Target, cellulose synthase from Burkholderiales: MNIIGHIQAFGEKLAVVEQHARGFTRYDCVSENGEPWGTLSKILPGVKLAPGEVLIKTYSENEPFRQPLLDSGLFEDTGRRVPSGFIDLEVWRRRQ

Starting nanobody (VHH): EVQLVESGGGLVQAGGSLRLSCVASGIDLDDDINAWYRQPPGNERDWVATIAGDMAFYADSVKGRFTVSRDNAKNTLYLQMNSLEPEDTATYYCWDQEEKIWGQGTLVTVSS

The two are predicted to dock like this:
Amino acid sequence: MNIIGHIQAFGEKLAVVEQHARGFTRYDCVSENGEPWGTLSKILPGVKLAPGEVLIKTYSENEPFRQPLLDSGLFEDTGRRVPSGFIDLEVWRRRQ
Amino acid sequence: EVQLVESGGGLVQAGGSLRLSCVASGIDLDDDINAWYRQPPGNERDWVATIAGDMAFYADSVKGRFTVSRDNAKNTLYLQMNSLEPEDTATYYCWDQEEKIWGQGTLVTVSS
């Protein structure tokens, strides 16, 4: 588990946390002191993703994370979208 | 169905210890972010501790007294509470960040 950077959202400085397990990578936000703020990614095993790509949730409670994450330089929006029920998930790529 | 079930609460005198458990079913706690929250009587739910991978985080009010841990083989989250104070009296809830679910809670009462 790695803290890969920080963003400002909800008037808070939030850590972006990266975890790798079982062939998947997930991203979450926690406060500076560790309180959970939200899961940023979604794992859909049936969706093919290029190396470094991840499905990002940008709807509902996750909407305020979108622009700060893109502004942080940690990710780039690939422009690809994947349907999931009534919404689209966005395919982003982790910048190294 | 995804469920979190807390246990281990009870009545304890100030200075005492308790260990809470949260057993998960329908999800793996491995690879997730899990937390303990508590709700004192008549008050809002407050964050207590978080475990993420091998890292643990604590609210200032419990640092040095509480320890959060996870046994992935048993799919169980723990909270070891030492040096309990009357202000620790609350219903303690387990939280799963990915599924955004709470357990039903376990009551801890710390008498002076």

The target site combined charged residues (Arg22, Arg26, Asp28, Glu61) with a stretch from Asn33 to Thr39 that offered backbone hydrogen bonds and the ring of Pro36. The binder's acidic CDR1 faced the arginines, CDR2 lay against Met1, Gln19 and Gly34, and CDR3 reached Arg26, Asp28, Pro36 to Gly38, and Glu61. Numbering is sequential along each chain and follows no antibody scheme.

Nothing was measured in a laboratory: every structure and outcome came from computational prediction. Each candidate was built from and compared with the reference, the best design up to that point.

## Candidate 1: D30E/D31N

Variant D30E/D31N was predicted to preserve affinity, and the reference stayed. Both CDR1 aspartates had formed salt bridges with target Arg22. Glu30 only grazed it, while Asn31 stayed against target Ala21 and moved its backbone hydrogen bond from Arg26 to Gln19. These two salt bridges therefore seemed dispensable.

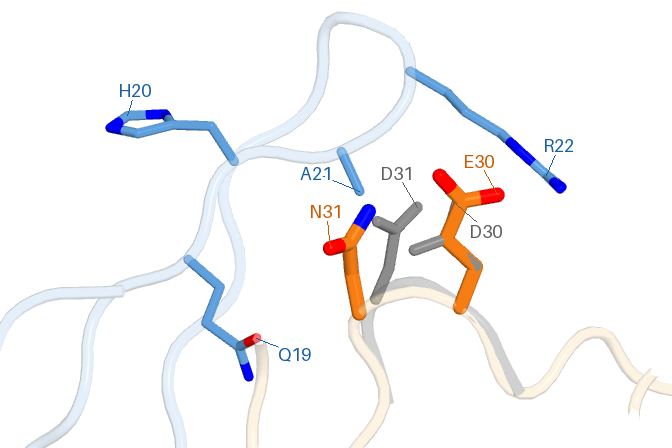
D30E/D31N near target Gln19, Ala21 and Arg22, with old side chains gray, new ones orange and target residues blue. Here and below, any dashes link polar atoms that lie close in one sampled model; the discussion ignores those that don't recur across predictions.

## Candidate 2: T50Y/A52T

T50Y/A52T appeared highly detrimental to predicted binding and was dropped. In CDR2, Thr50 had hydrogen-bonded to the backbone of target Gly34, and Ala52 had rested on Met1. The variant could not be placed reliably, leaving its contacts unknown. A bulky tyrosine may not have fitted against the target loop, but neither edit was tested alone.

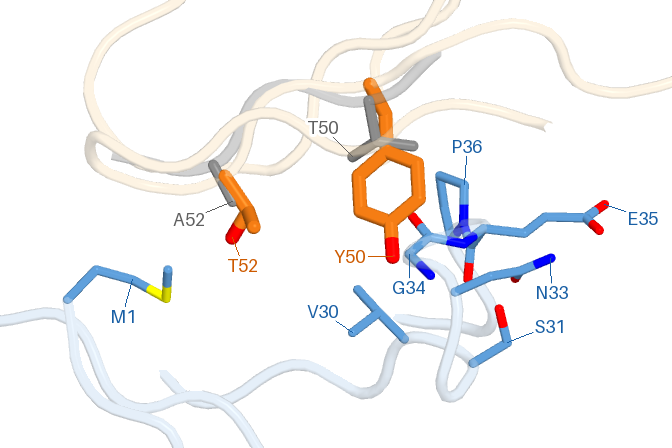
T50Y/A52T laid onto the reference pose, near target Met1, Val30, Gly34 and Pro36.

## Candidate 3: F57H/Q97S

The modelled interface of F57H/Q97S rated far worse than that of the reference. In CDR2, His57 kept the phenylalanine's contacts with target Asn33 and Gly34 and added Met1. In CDR3, Gln97 had hydrogen-bonded to target Asp28 and the backbone of Trp37 and Gly38, whereas Ser97 merely brushed Arg26 and Thr39. Serine was probably too short to sustain that network, although His57 may have shared the blame.

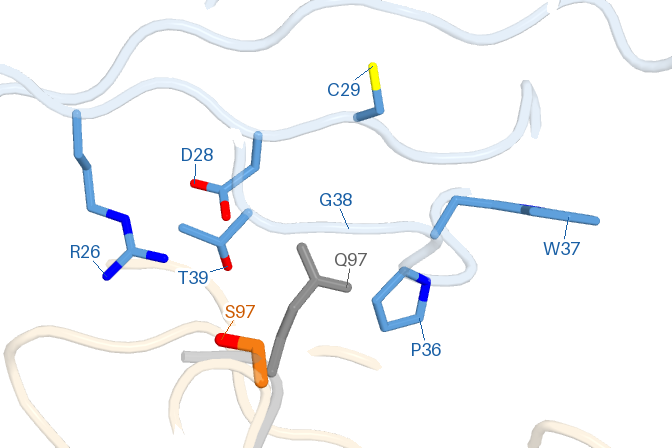
Q97S beside target Arg26, Asp28, Trp37, Gly38 and Thr39.

## Candidate 4: Y58F

With Y58F, computed binding came out about equal to the reference, which was retained. Either ring at this CDR2 position made only glancing contact with target Asn33, so the hydroxyl apparently contributed little.

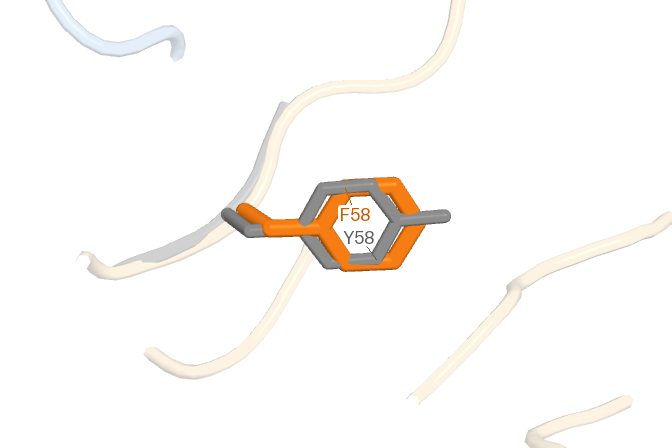
Y58F, with no target residue near enough to be drawn.

## Candidate 5: D31H/Q97H

The predicted grip of the D31H/Q97H variant loosened greatly. His31 kept a backbone hydrogen bond to target Arg26 but lost Ala21 and Arg22. His97 still bonded to the backbone of target Trp37 and Gly38, but no longer to Asp28. Elsewhere, binder Asp28 and Lys100 lost their salt bridges, and Trp95 left target Pro36. The rings may have disturbed the wider fit, though their effects could not be separated.

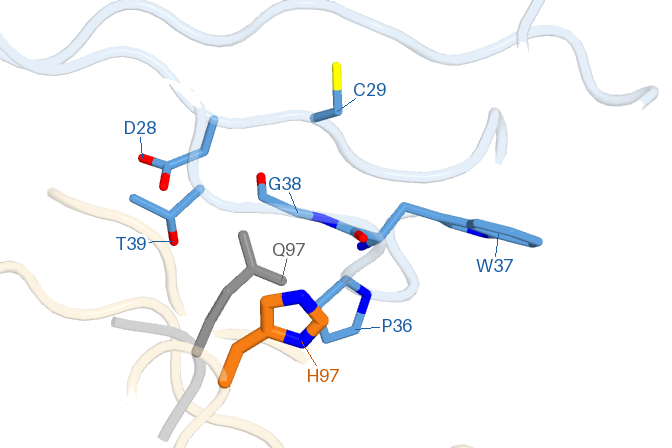
Q97H beside target Asp28, Pro36, Trp37 and Gly38.

## Candidate 6: D28S/I33V

Following D28S/I33V, the binder was expected to bind about as strongly as before, and the pair was not kept. In CDR1, Ser28 gave up the salt bridge to target Arg22, again suggesting that this arginine mattered little. Val33, one carbon smaller than isoleucine, still sat against target Asp28 and Pro36.

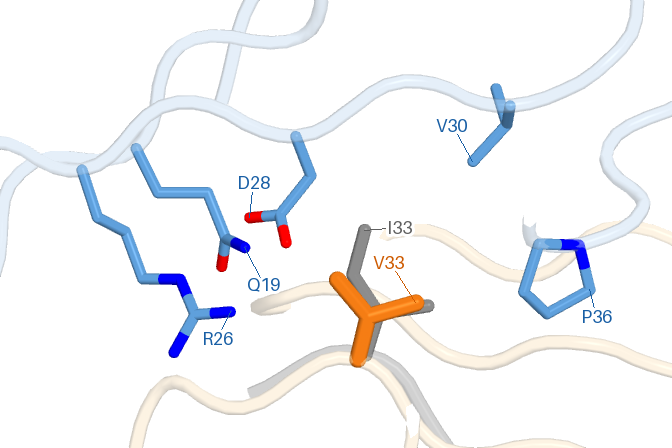
I33V near target Asp28, Val30 and Pro36.

## Candidate 7: W95R

Variant W95R was predicted to lower affinity. Trp95 in CDR3 had lain against target Pro36, whereas Arg95 found no stable partner. Binder Gln97 also lost its bond to the target Trp37 backbone, while Asp31 gained packing with Arg22. Aromatic faces pair well with proline rings, and a flexible, charged chain was probably a poor substitute.

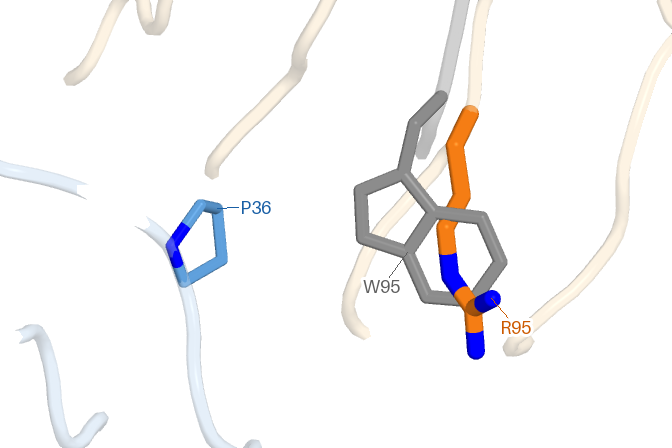
W95R beside target Pro36.

## Candidate 8: I33V/K100R

I33V/K100R appeared beneficial to predicted binding and replaced the starting design as the reference. Val33 kept target Asp28 and Pro36, and Arg100 in CDR3 kept the lysine's packing and salt bridge with target Glu61. Binder Asp31 lost its backbone bond to target Arg26. These contacts did not explain the gain. Arginine's broad charged group may have paired better with glutamate, but K100R was never tested alone.

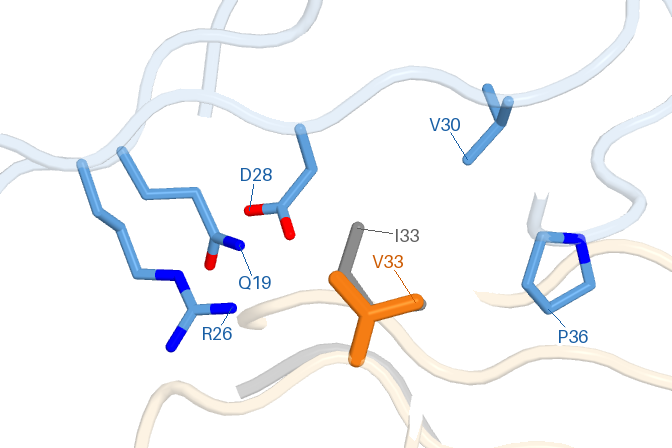
I33V among target Gln19, Arg26, Asp28 and Pro36.

## Candidate 9: E98D

The computed interface of E98D rated worse than that of the new reference. Asp98 in CDR3 retained the salt bridge to target Arg26 and added a hydrogen bond to Thr39, and binder Thr50 gained contact with target Pro36. However, the shorter side chain put its negative charge close to target Asp28, and repulsion plausibly outweighed those additions.

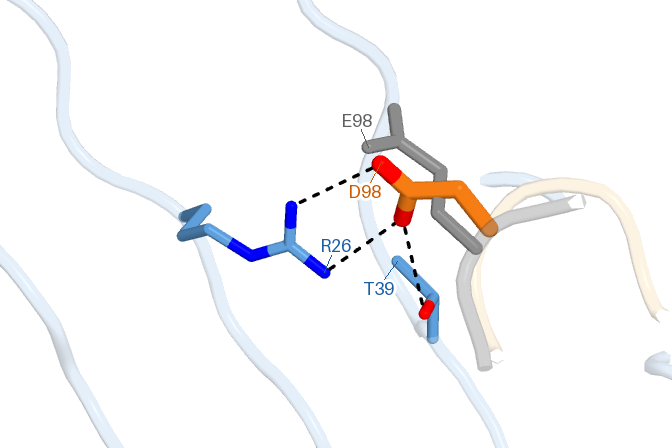
E98D beside target Arg26 and Thr39.

## Candidate 10: E98L

With E98L, predicted binding came out weaker than for the reference. Leu98 leaned on target Thr39 but could not replace the salt bridge to Arg26. Together with E98D, this suggested that the position needed both glutamate's charge and its reach.

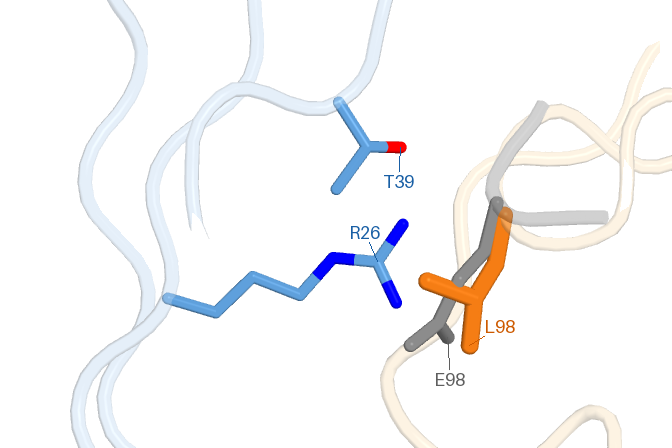
E98L beside target Arg26 and Thr39.

## Candidate 11: D31G/D54N

The modelled grip of the D31G/D54N variant neither tightened nor loosened, so the reference stood. Gly31 exchanged packing against target Ala21 for a backbone hydrogen bond to Arg26. In CDR2, Asn54 lost the aspartate's faint contact with target Met1. Neither acidic side chain seemed essential.

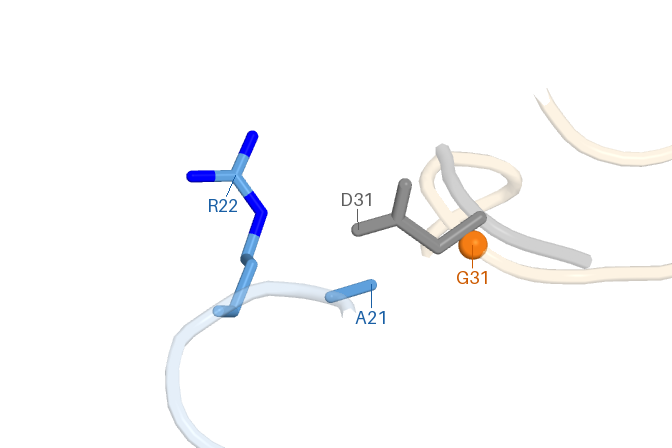
D31G near target Ala21 and Arg22.

## Candidate 12: D28Y/V33T

Following D28Y/V33T, the binder was expected to bind more weakly. Tyr28 settled against target Arg22, which the aspartate had only skimmed. Thr33 kept target Pro36 but traded packing with Asp28 for hydrogen bonds to it and Gln19. Binder Asp31 shifted from target Ala21 to Arg22 and Arg26, and Thr50 met Pro36. New polar bonds may not have repaid the cost of shedding water, though either edit could have been responsible.

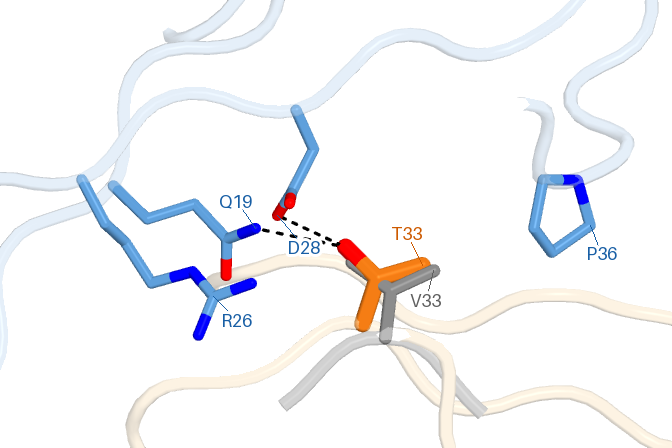
V33T among target Gln19, Arg26, Asp28 and Pro36.

## Candidate 13: D30S

Variant D30S was predicted to preserve affinity and was not carried forward. Ser30 scarcely reached target Arg22, the aspartate's former partner. This single edit indicated that the salt bridge added little, as is common for charge pairs exposed to water.

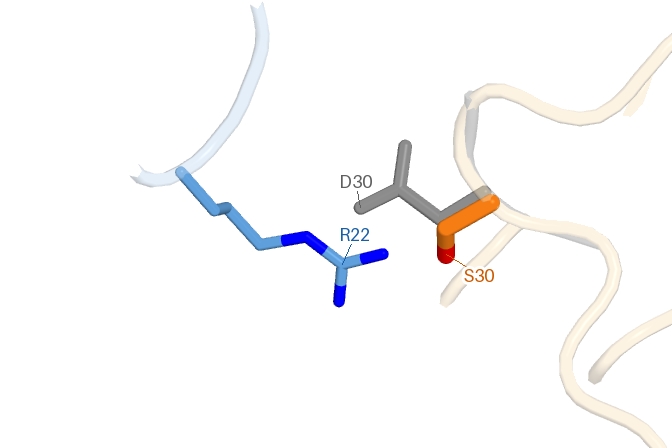
D30S beside target Arg22.

## Candidate 14: D28E

D28E appeared inconsequential for computed binding, leaving the reference unchanged. The binder's longer Glu28 turned a marginal contact with target Arg22 into a salt bridge. Gaining a bridge there seemed to matter as little as losing one.

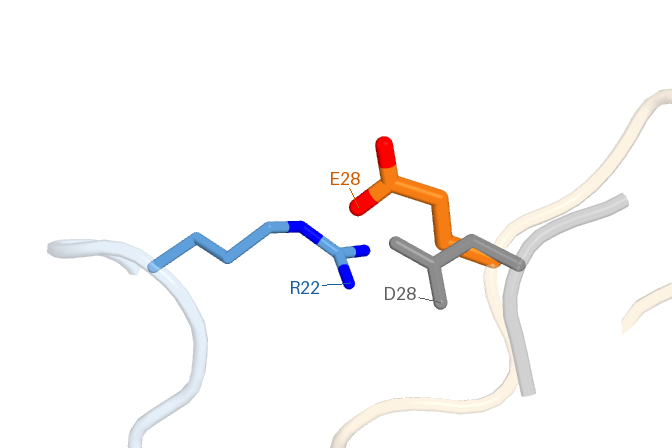
Binder edit D28E beside target Arg22.

## Candidate 15: A52I

The predicted interface of A52I rated better, and this candidate became the reference. Ala52 had only lightly touched target Met1 and Gln19, whereas Ile52 packed against both and reached Val30. Binder Asp31 also regained its backbone bond to target Arg26, and Thr50 added contact with Pro36. The larger hydrophobic side chain probably filled space that alanine had left empty.

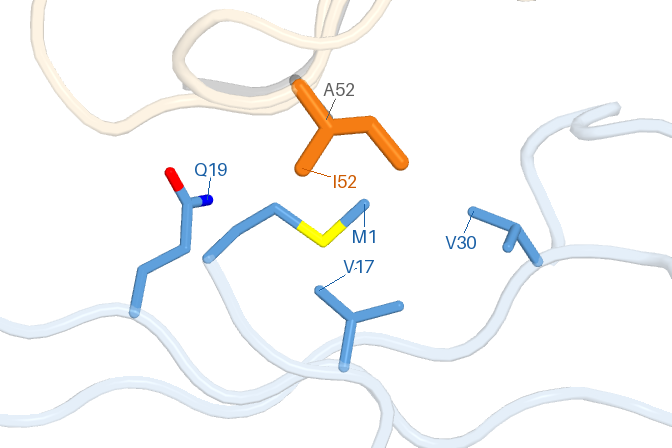
A52I among target Met1, Val17, Gln19 and Val30.

## Candidate 16: Q97L/R100P

With Q97L/R100P, modelled binding came out weaker than for the reference. Leu97 still lay against target Pro36 and Gly38 but lacked glutamine's hydrogen bonds to Asp28 and the backbone of Cys29, Trp37 and Gly38. Pro100 lost the salt bridge to target Glu61, and binder Trp95 parted from Pro36. Either loss of polar contacts could have explained the decline.

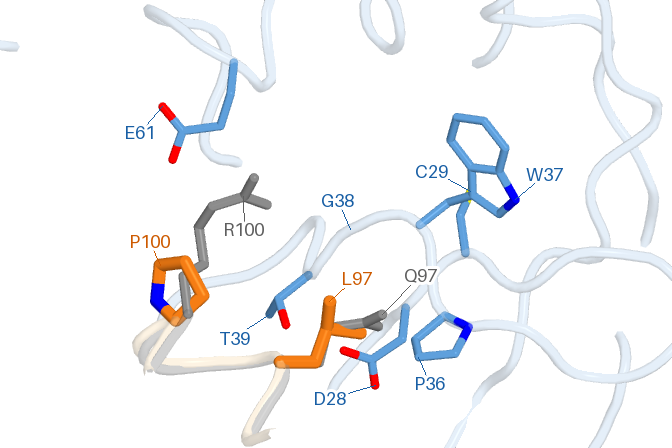
Q97L/R100P near target Asp28, Cys29, Pro36, Gly38 and Glu61.

## Candidate 17: T50P

The predicted grip of the T50P variant loosened sharply. Thr50 had bonded to the target Gly34 backbone and touched Pro36, but no reliable placement emerged with Pro50. Proline lacks the hydroxyl and restricts the backbone, so it may have both removed that bond and distorted the base of CDR2.

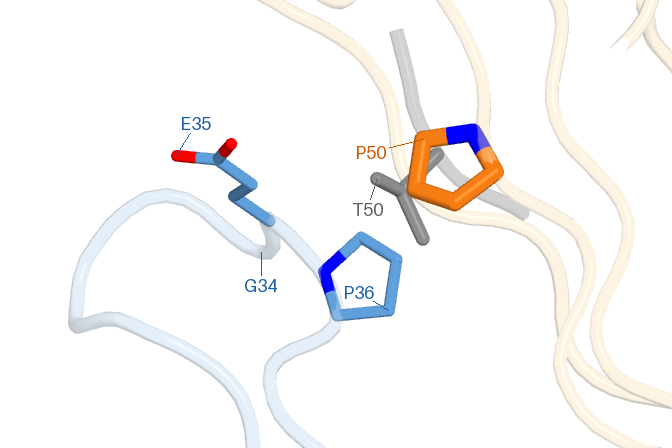
T50P near target Gly34, Glu35 and Pro36.

## The final design and the site's preferences

The best design was candidate 15, carrying I33V/A52I/K100R. It was predicted to bind better than the start, and its interface was modelled with confidence.

Final sequence: EVQLVESGGGLVQAGGSLRLSCVASGIDLDDDVNAWYRQPPGNERDWVATIIGDMAFYADSVKGRFTVSRDNAKNTLYLQMNSLEPEDTATYYCWDQEERIWGQGTLVTVSS

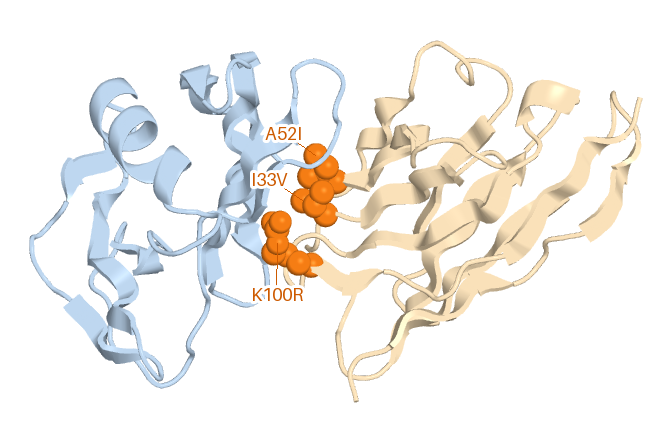
The whole final complex, with the target pale blue, the binder pale orange and side chains that differ from the start as orange spheres.

The predictions favored a binder that surrounded target Pro36 with an aromatic Trp95, a nonpolar Val33 and a small Thr50 able to bond to the Gly34 backbone. Nearby, they favored a larger hydrophobic residue, Ile52, against target Met1, Gln19 and Val30. The binder's framework Tyr37 and Trp47 contacted target Glu35 but were never varied.

In CDR3, they favored closely matched polar groups: Gln97 for target Asp28 and the nearby backbone, Glu98 for Arg26, and Arg100 for Glu61. Binder positions 28, 30 and 31, facing target Arg22, tolerated several substitutions without benefit.

The clearest choices to avoid were proline at binder position 50, arginine at 95, and aspartate or leucine at 98. Every candidate that replaced Thr50 or Gln97 was predicted to bind more weakly, although the evidence for Gln97 came entirely from paired edits.